The target was flowering-promoting factor 1-like protein 1, from Mesangiospermae.

Target sequence: MSVWVFNSNGVITTQNASKRKALVHLPTGQVVSSYSSLEQILRELGWERYYEGESDLYQFHKHSSIDLISLPRDFSRFSSVYMYDIVIKNPNIFHVRDV

Starting antibody Fv, with the heavy chain (HC) and light chain (LC) each numbered sequentially: VH: EVQLVESGGGLVQPGGSLRLSCAASGFTFRLWFMNWVRQAPGKGLEWVGEIKNKLNNYTTHYAESVKGRFTISRDDSKNSLYLQMNSLKTEDTAVYYCARIFTFVDPDSDNILFKDPWGQGTTVTVSS VL: DIVMTQTPLSLSVTPGQPASISCKSSQSLVNEYGFTLLNWVLQKPGQSPQRLIYEASNRDSGVPDRFSGSGSGTDFTLKISRVEAEDVGVYYCMQIYNLITFGQGTKLEIK

Predicted structure:
Amino acid sequence: MSVWVFNSNGVITTQNASKRKALVHLPTGQVVSSYSSLEQILRELGWERYYEGESDLYQFHKHSSIDLISLPRDFSRFSSVYMYDIVIKNPNIFHVRDV
Amino acid sequence: EVQLVESGGGLVQPGGSLRLSCAASGFTFRLWFMNWVRQAPGKGLEWVGEIKNKLNNYTTHYAESVKGRFTISRDDSKNSLYLQMNSLKTEDTAVYYCARIFTFVDPDSDNILFKDPWGQGTTVTVSS
Amino acid sequence: DIVMTQTPLSLSVTPGQPASISCKSSQSLVNEYGFTLLNWVLQKPGQSPQRLIYEASNRDSGVPDRFSGSGSGTDFTLKISRVEAEDVGVYYCMQIYNLITFGQGTKLEIK
């Protein structure tokens, strides 16, 4: 059984009953603790907000790619599935870690 | 393939100034915090200072022993880190290393990018 | 300021015998996410420092399994189960919890 876990900084992981996950920004060693900080990092990596998609999503795109990063607009639903997607789309920048 | 190469060391008199450079390659330099570490002859490692990335406003921090005399800067367009040393003292004599040091690495990766690379060092001698 | 204290400062070890190095910090190195921000670094003679262990207990790629790190909070240990000639050098514990501080170093020699 998986449960959703918040911390006070807005980092959310999907976890089964005994595990929580966090998204780590490897260049700084810091846990990504909010959508605000994530957006800043993604903008430095060349991602821009994408407004042409579904209104209930928080989305980013790159000019050099057809890829989208699609996040739930409701931060309480941000889970490890989205974290792993961010890792794959940004090689060598992020890591998902048990907490 | 990740490399850090220091330069600019030499002999200088007490009270003098010297500027060290560190050329980085093999990684996206602009995203990383960078550090200077020194080692006096026959002594242990001593942290000198750090400079953060653009996202963190290039904030710097210094060891108390060098605060007010040393200035760390970086030029992300040239993948370069600098250490400006003023009012040099004989106790500043050391090998100076630039280093990428971070708090985490992916344990499932043999990728050299996730190691803490250090340069080979450049020697500063402060002597009359 | 976080103070790092290493003991011993020097070891002389017969090849094949174990070695143990202790490191104590003046405060806990565990952050709010449970990461232990303590590394071990080896400086072999004539070389730049290289990391051996990160997060107290994890070996870097290419580090032999005879090296092990342990400890939590403020007390840390690096062990070498069987010392080999290539292990000579100076071992430092390094905290990265708040800025960076090195221990004094432990010189390992073969007798």

All structures and effects on binding described here were computed, not measured.

## Step 1: HC F102Y

The HC F102Y variant was predicted to keep about the affinity of its parent, the best design so far. In CDR-H3, Phe102 only grazed target Leu26, and tyrosine did the same, its added hydroxyl apparently finding no partner. Elsewhere, LC Phe35 gained packing against target Val99, while HC Phe114 lost its contact with target Asn92. The starting design remained the parent.

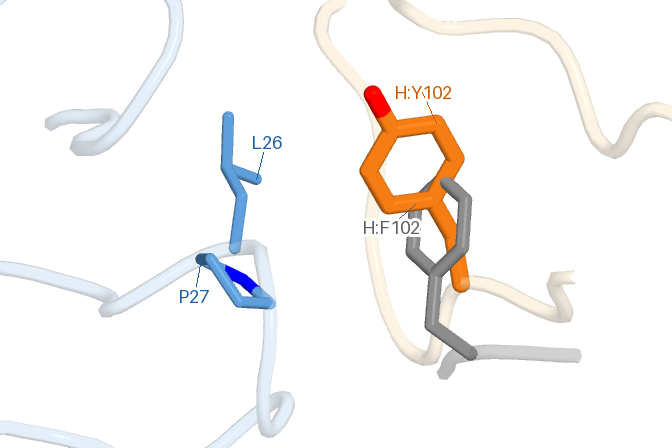
HC F102Y, with the old side chain in gray, the new one in orange, and target Leu26 and Pro27 in blue. In every panel, a dashed line is a polar contact in that particular model; some don't hold up in repeat predictions, and the text doesn't count them.

## Step 2: HC F33P

Predicted affinity after HC F33P stood above that of the parent. Phe33 in CDR-H1 had rested on target Thr28, whereas proline lay against target Pro27. Nearby, HC Leu31 moved from target Pro27 to Leu45 in the target helix. Proline offers a compact nonpolar ring and restricts the backbone, which may have settled CDR-H1 into a better fit. The change was carried forward.

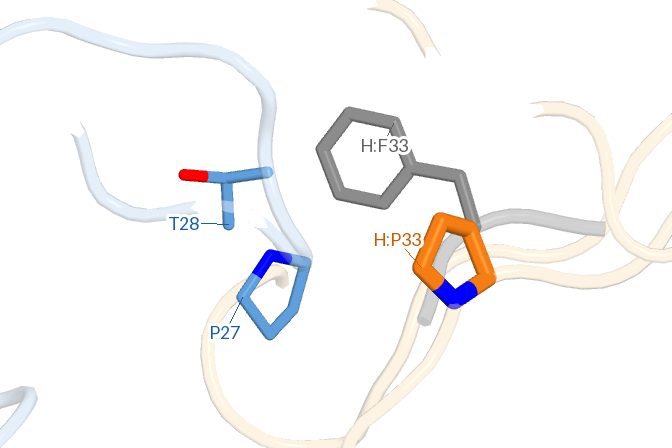
HC F33P beside target Pro27 and Thr28.

## Step 3: HC W32M

In silico, HC W32M sharply lowered affinity for the target. Trp32 in CDR-H1 had covered the target loop residues Leu26 and Pro27, and with methionine the binder could not be placed reliably. A slim, flexible side chain probably could not replace the broad face of the indole. Trp32 was retained.

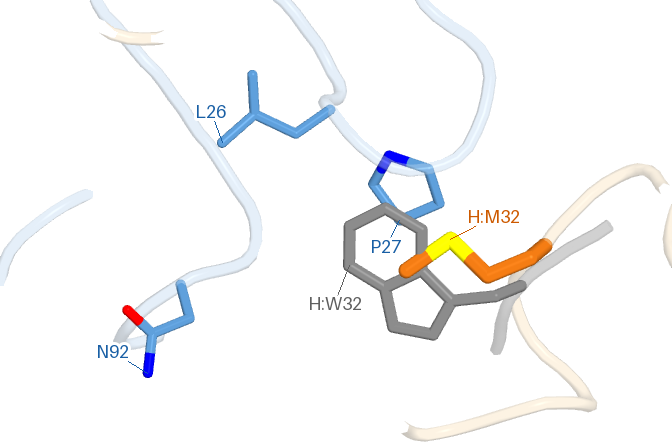
HC W32M with target Leu26, Pro27 and Asn92.

## Step 4: HC N53M

With HC N53M on the binder, computed affinity increased greatly relative to the parent. Asn53 in CDR-H2 had scarcely reached target Pro27 and Thr28, but methionine packed against both. Its longer, nonpolar side chain probably suited the proline ring and threonine methyl group better than a short amide did. This variant became the parent.

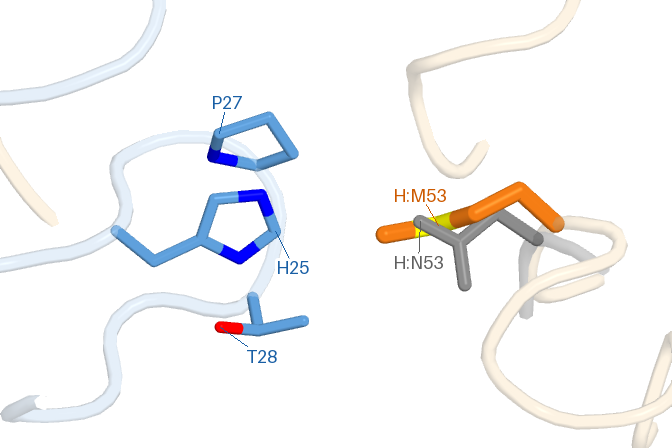
HC N53M near target His25, Pro27 and Thr28.

## Step 5: HC W32P

The HC W32P variant was predicted to lose much of its affinity for the target. No dependable model of the complex emerged. Although proline had helped at the neighboring position, here it removed the large ring system that lay over target Leu26 and Pro27, and it may also have distorted CDR-H1. The change was dropped.

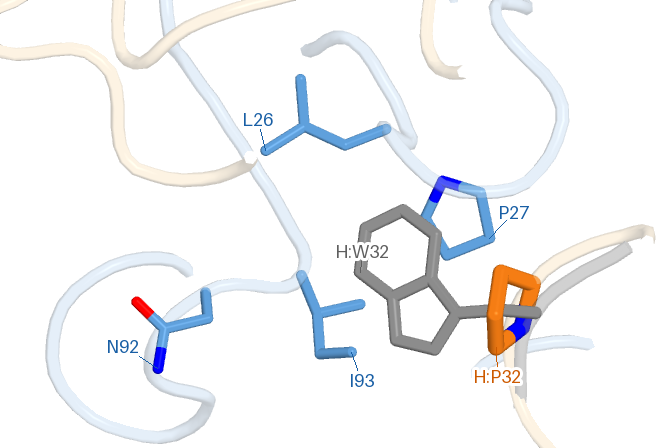
HC W32P, overlaid on the parent's pose, with target Leu26, Pro27, Asn92 and Ile93.

## Step 6: HC W32R and P33L

Modelled affinity after HC W32R and P33L stood far below that of the parent. HC Trp32 and Pro33 had both touched target Pro27, with Trp32 also reaching Leu26, but the variant's binding position was uncertain. A charged arginine may have been a poor match for this nonpolar patch, though its effect could not be separated from that of the leucine. Neither change was kept.

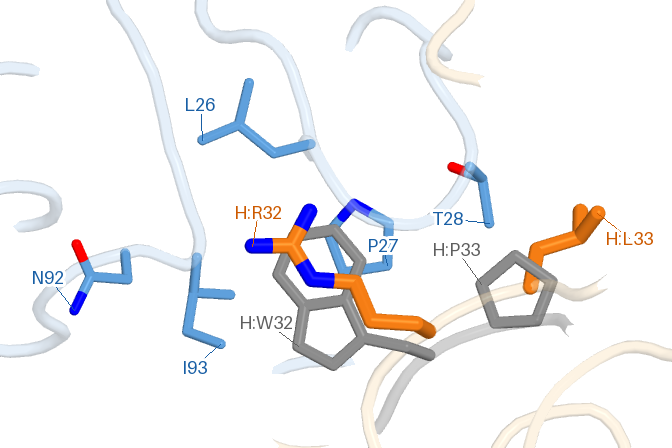
HC W32R and P33L with target Leu26, Pro27 and Thr28.

## Step 7: HC F104L

In silico, HC F104L raised affinity for the target. Phe104 in CDR-H3 had packed against Val24 and Gly29 on the target's strands, while the smaller leucine kept only Gly29. The contacts did not explain the improvement. Leu104 passed into the new parent.

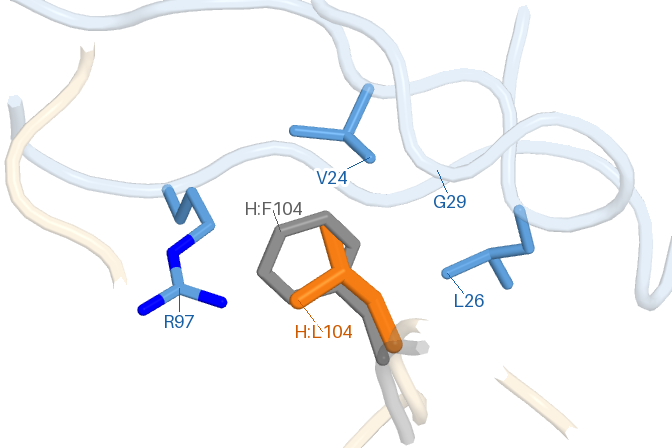
HC F104L among target Val24, Leu26, Gly29 and Arg97.

## Step 8: HC W32F

With HC W32F on the binder, predicted affinity decreased steeply relative to the parent. Phenylalanine still met target Pro27 but gave up the contact with Leu26. Around it, HC Phe102 picked up target Leu26, HC Leu104 reached target Val24 and LC Tyr33 reached target Val99, while LC Phe35 lost target Val24 and Val31. Aromatic character alone seemed insufficient, suggesting that the larger indole was needed to span both loop residues. The parent kept its tryptophan.

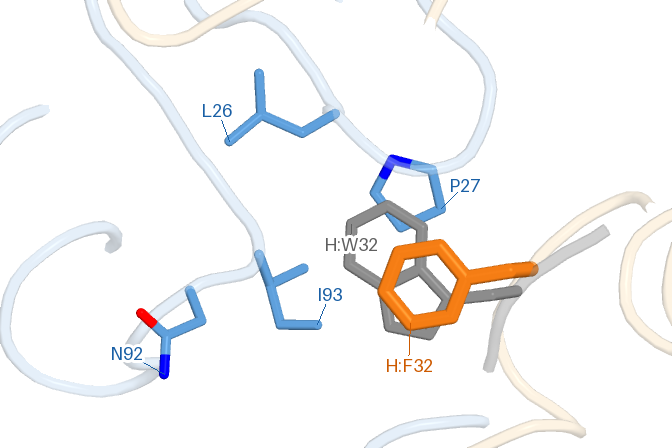
HC W32F facing target Leu26, Pro27, Asn92 and Ile93.

## Step 9: HC L55I and N111T

The variant carrying HC L55I and N111T was predicted to suffer a large loss of affinity. In CDR-H2, isoleucine preserved leucine's contacts with Gln40, Ile41 and Glu44 of the target helix, although HC Lys54 lost its packing against Glu44. In CDR-H3, Asn111 had formed a hydrogen bond with target Asn92, which the shorter threonine only brushed. The missing bond was a plausible cause, but neither change was tested alone. Both were discarded.

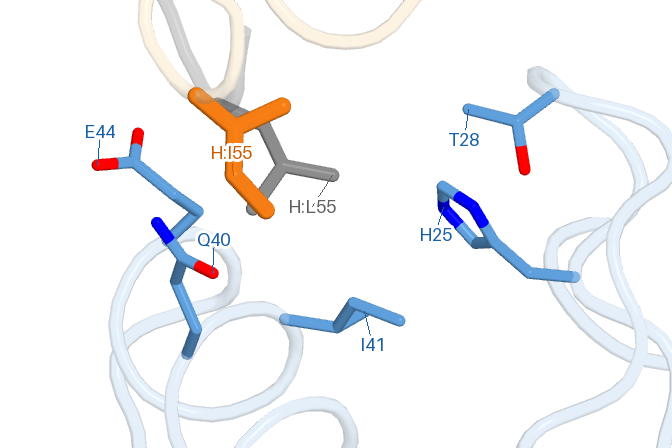
HC L55I against target Gln40, Ile41 and Glu44.

## Step 10: HC F102L and D106P

Computed affinity after HC F102L and D106P stood above that of the parent. Both positions lay in CDR-H3. Phe102 had made no consistent contact, and leucine just skimmed target Leu26. HC Asp106 had packed against target His95 and hydrogen-bonded to it; proline gave up the bond, kept the packing and added target Leu26. Target Val24 also switched partners from LC Phe35 to HC Leu104.

Extra nonpolar contact and a stiffer loop may have outweighed the lost hydrogen bond, but the gain could be assigned only to the pair. Both changes were carried forward.

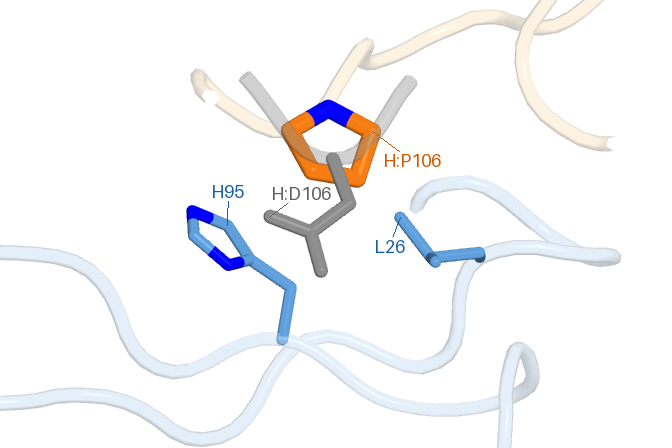
HC D106P beside target Leu26 and His95.

## Step 11: HC W32D

In silico, HC W32D lowered affinity by a wide margin. Where tryptophan had packed over target Leu26 and Pro27, aspartate left the complex without a well-defined arrangement. A small carboxylate is costly to remove from water and offers little nonpolar surface, so the result again suggested a need for the full indole. The parent was unchanged.

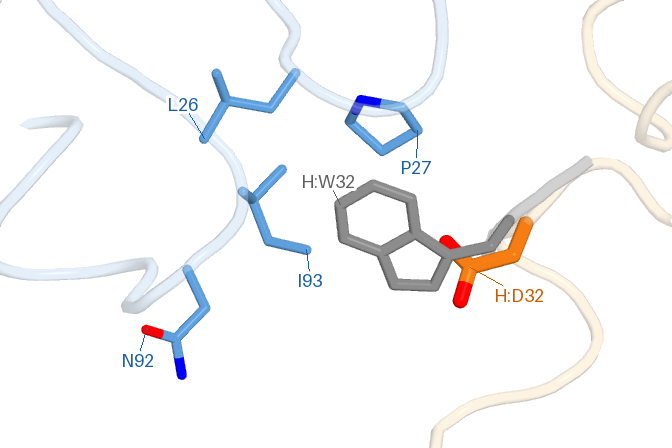
HC W32D near target Leu26, Pro27, Asn92 and Ile93.

## Step 12: HC K54R

With HC K54R on the binder, modelled affinity roughly matched that of the parent. Lys54 in CDR-H2 had lain against target Glu44, and arginine kept that contact while adding a salt bridge. The swap conserved the positive charge, and the cost of shedding water may have offset the new pairing. Lys54 stayed.

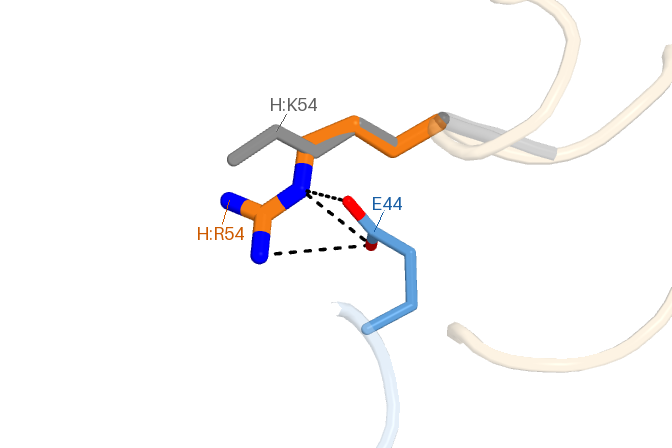
HC K54R next to target Glu44.

## Step 13: HC L55I and LC F35V

The variant combining HC L55I and LC F35V was predicted to lose affinity for the target. HC Ile55 held on to target Ile41 and Glu44 but lost Gln40. In CDR-L1, Phe35 had spanned target Val31, Arg97 and Val99, whereas valine made only a glancing contact with Arg97. HC Thr103 also came away from target Gly29. Thinner packing at either site could have been responsible. Both variants containing L55I had fared poorly, but each carried a second change, leaving its own cost uncertain. The pair was set aside.

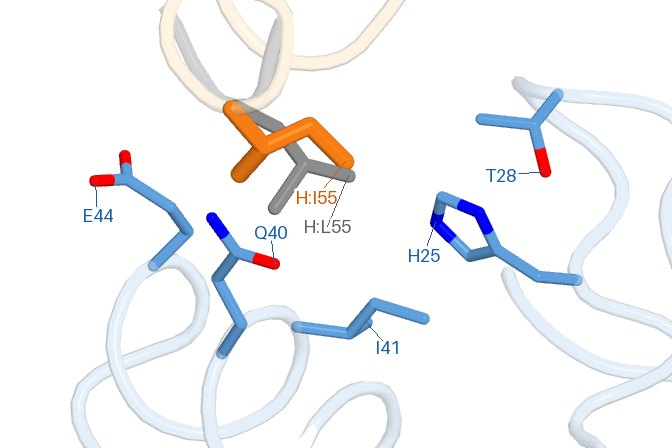
HC L55I with target His25, Thr28, Gln40, Ile41 and Glu44.

## Step 14: HC L104F

Predicted affinity after HC L104F stood about level with that of the parent. The restored phenylalanine kept leucine's contacts with target Val24 and Gly29 and added Leu26, His95 and Arg97. HC Thr103 traded its packing on target Gly29 for a hydrogen bond to the backbone of target Thr28, and LC Phe35 regained target Val24.

A wider set of contacts therefore brought no clear benefit. Leucine's advantage in step 7 did not reappear either, perhaps because HC positions 102 and 106 had since changed. Leu104 remained in the parent.

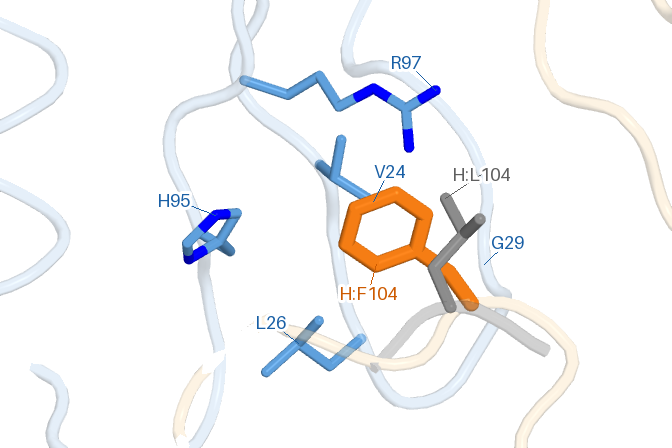
HC L104F among target Val24, Leu26, Gly29, His95 and Arg97.

## Step 15: HC T103Y

In silico, HC T103Y left affinity essentially unaltered. Thr103 in CDR-H3 had touched target Gly29, and tyrosine extended that packing to Thr28, while LC Phe35 picked up target Val24. The site appeared to have room for a ring without rewarding it. The change was not adopted.

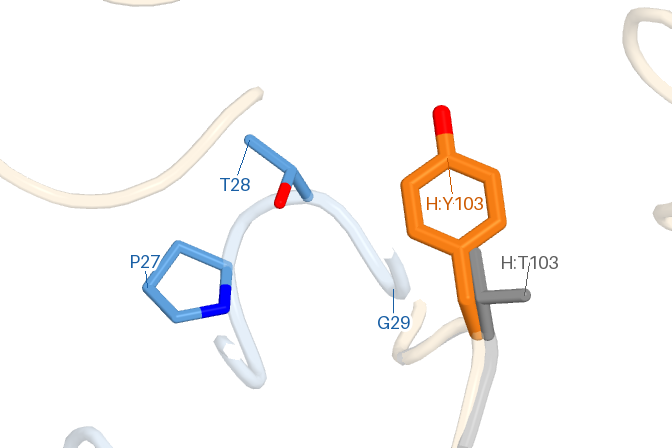
HC T103Y alongside target Pro27, Thr28 and Gly29.

## The design and its target

The best design overall came from step 10 and carried HC F33P, N53M, F102L, F104L and D106P, with the LC unchanged. It was predicted to bind far better than the starting Fv, and its interface was modelled with confidence.

Final sequence: VH: EVQLVESGGGLVQPGGSLRLSCAASGFTFRLWPMNWVRQAPGKGLEWVGEIKMKLNNYTTHYAESVKGRFTISRDDSKNSLYLQMNSLKTEDTAVYYCARILTLVPPDSDNILFKDPWGQGTTVTVSS VL: DIVMTQTPLSLSVTPGQPASISCKSSQSLVNEYGFTLLNWVLQKPGQSPQRLIYEASNRDSGVPDRFSGSGSGTDFTLKISRVEAEDVGVYYCMQIYNLITFGQGTKLEIK

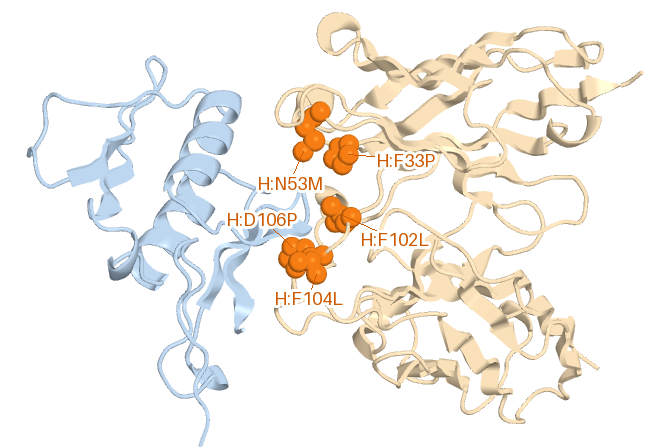
The final complex, with the target in pale blue, the binder in pale orange and the side chains that differ from the start as orange spheres.

Above all, the predictions favored close nonpolar packing around target Leu26 and Pro27. This meant tryptophan at HC 32, supported by a compact proline at HC 33 and a long, nonpolar methionine at HC 53. In CDR-H3, they favored Leu102 and Pro106 as a pair, with the proline bridging target Leu26 and His95. In that setting, HC 104 accepted either leucine or phenylalanine.

Around this core, the favored design kept HC Leu55 on the target helix, the amide of HC Asn111 bonded to target Asn92, and the ring of LC Phe35 across target Val31, Arg97 and Val99, although these positions were tested only in paired changes. A hydrogen bond from HC Arg30 to the backbone of target Glu44 and a salt bridge from LC Glu55 to target Arg97 were present but untested.

The predictions argued most strongly against replacing HC Trp32, even with phenylalanine, and more tentatively against shortening HC Asn111, shrinking LC Phe35 or placing isoleucine at HC 55. They gave no clear reward for larger rings at HC 103 or 104, or for an added salt bridge at HC 54.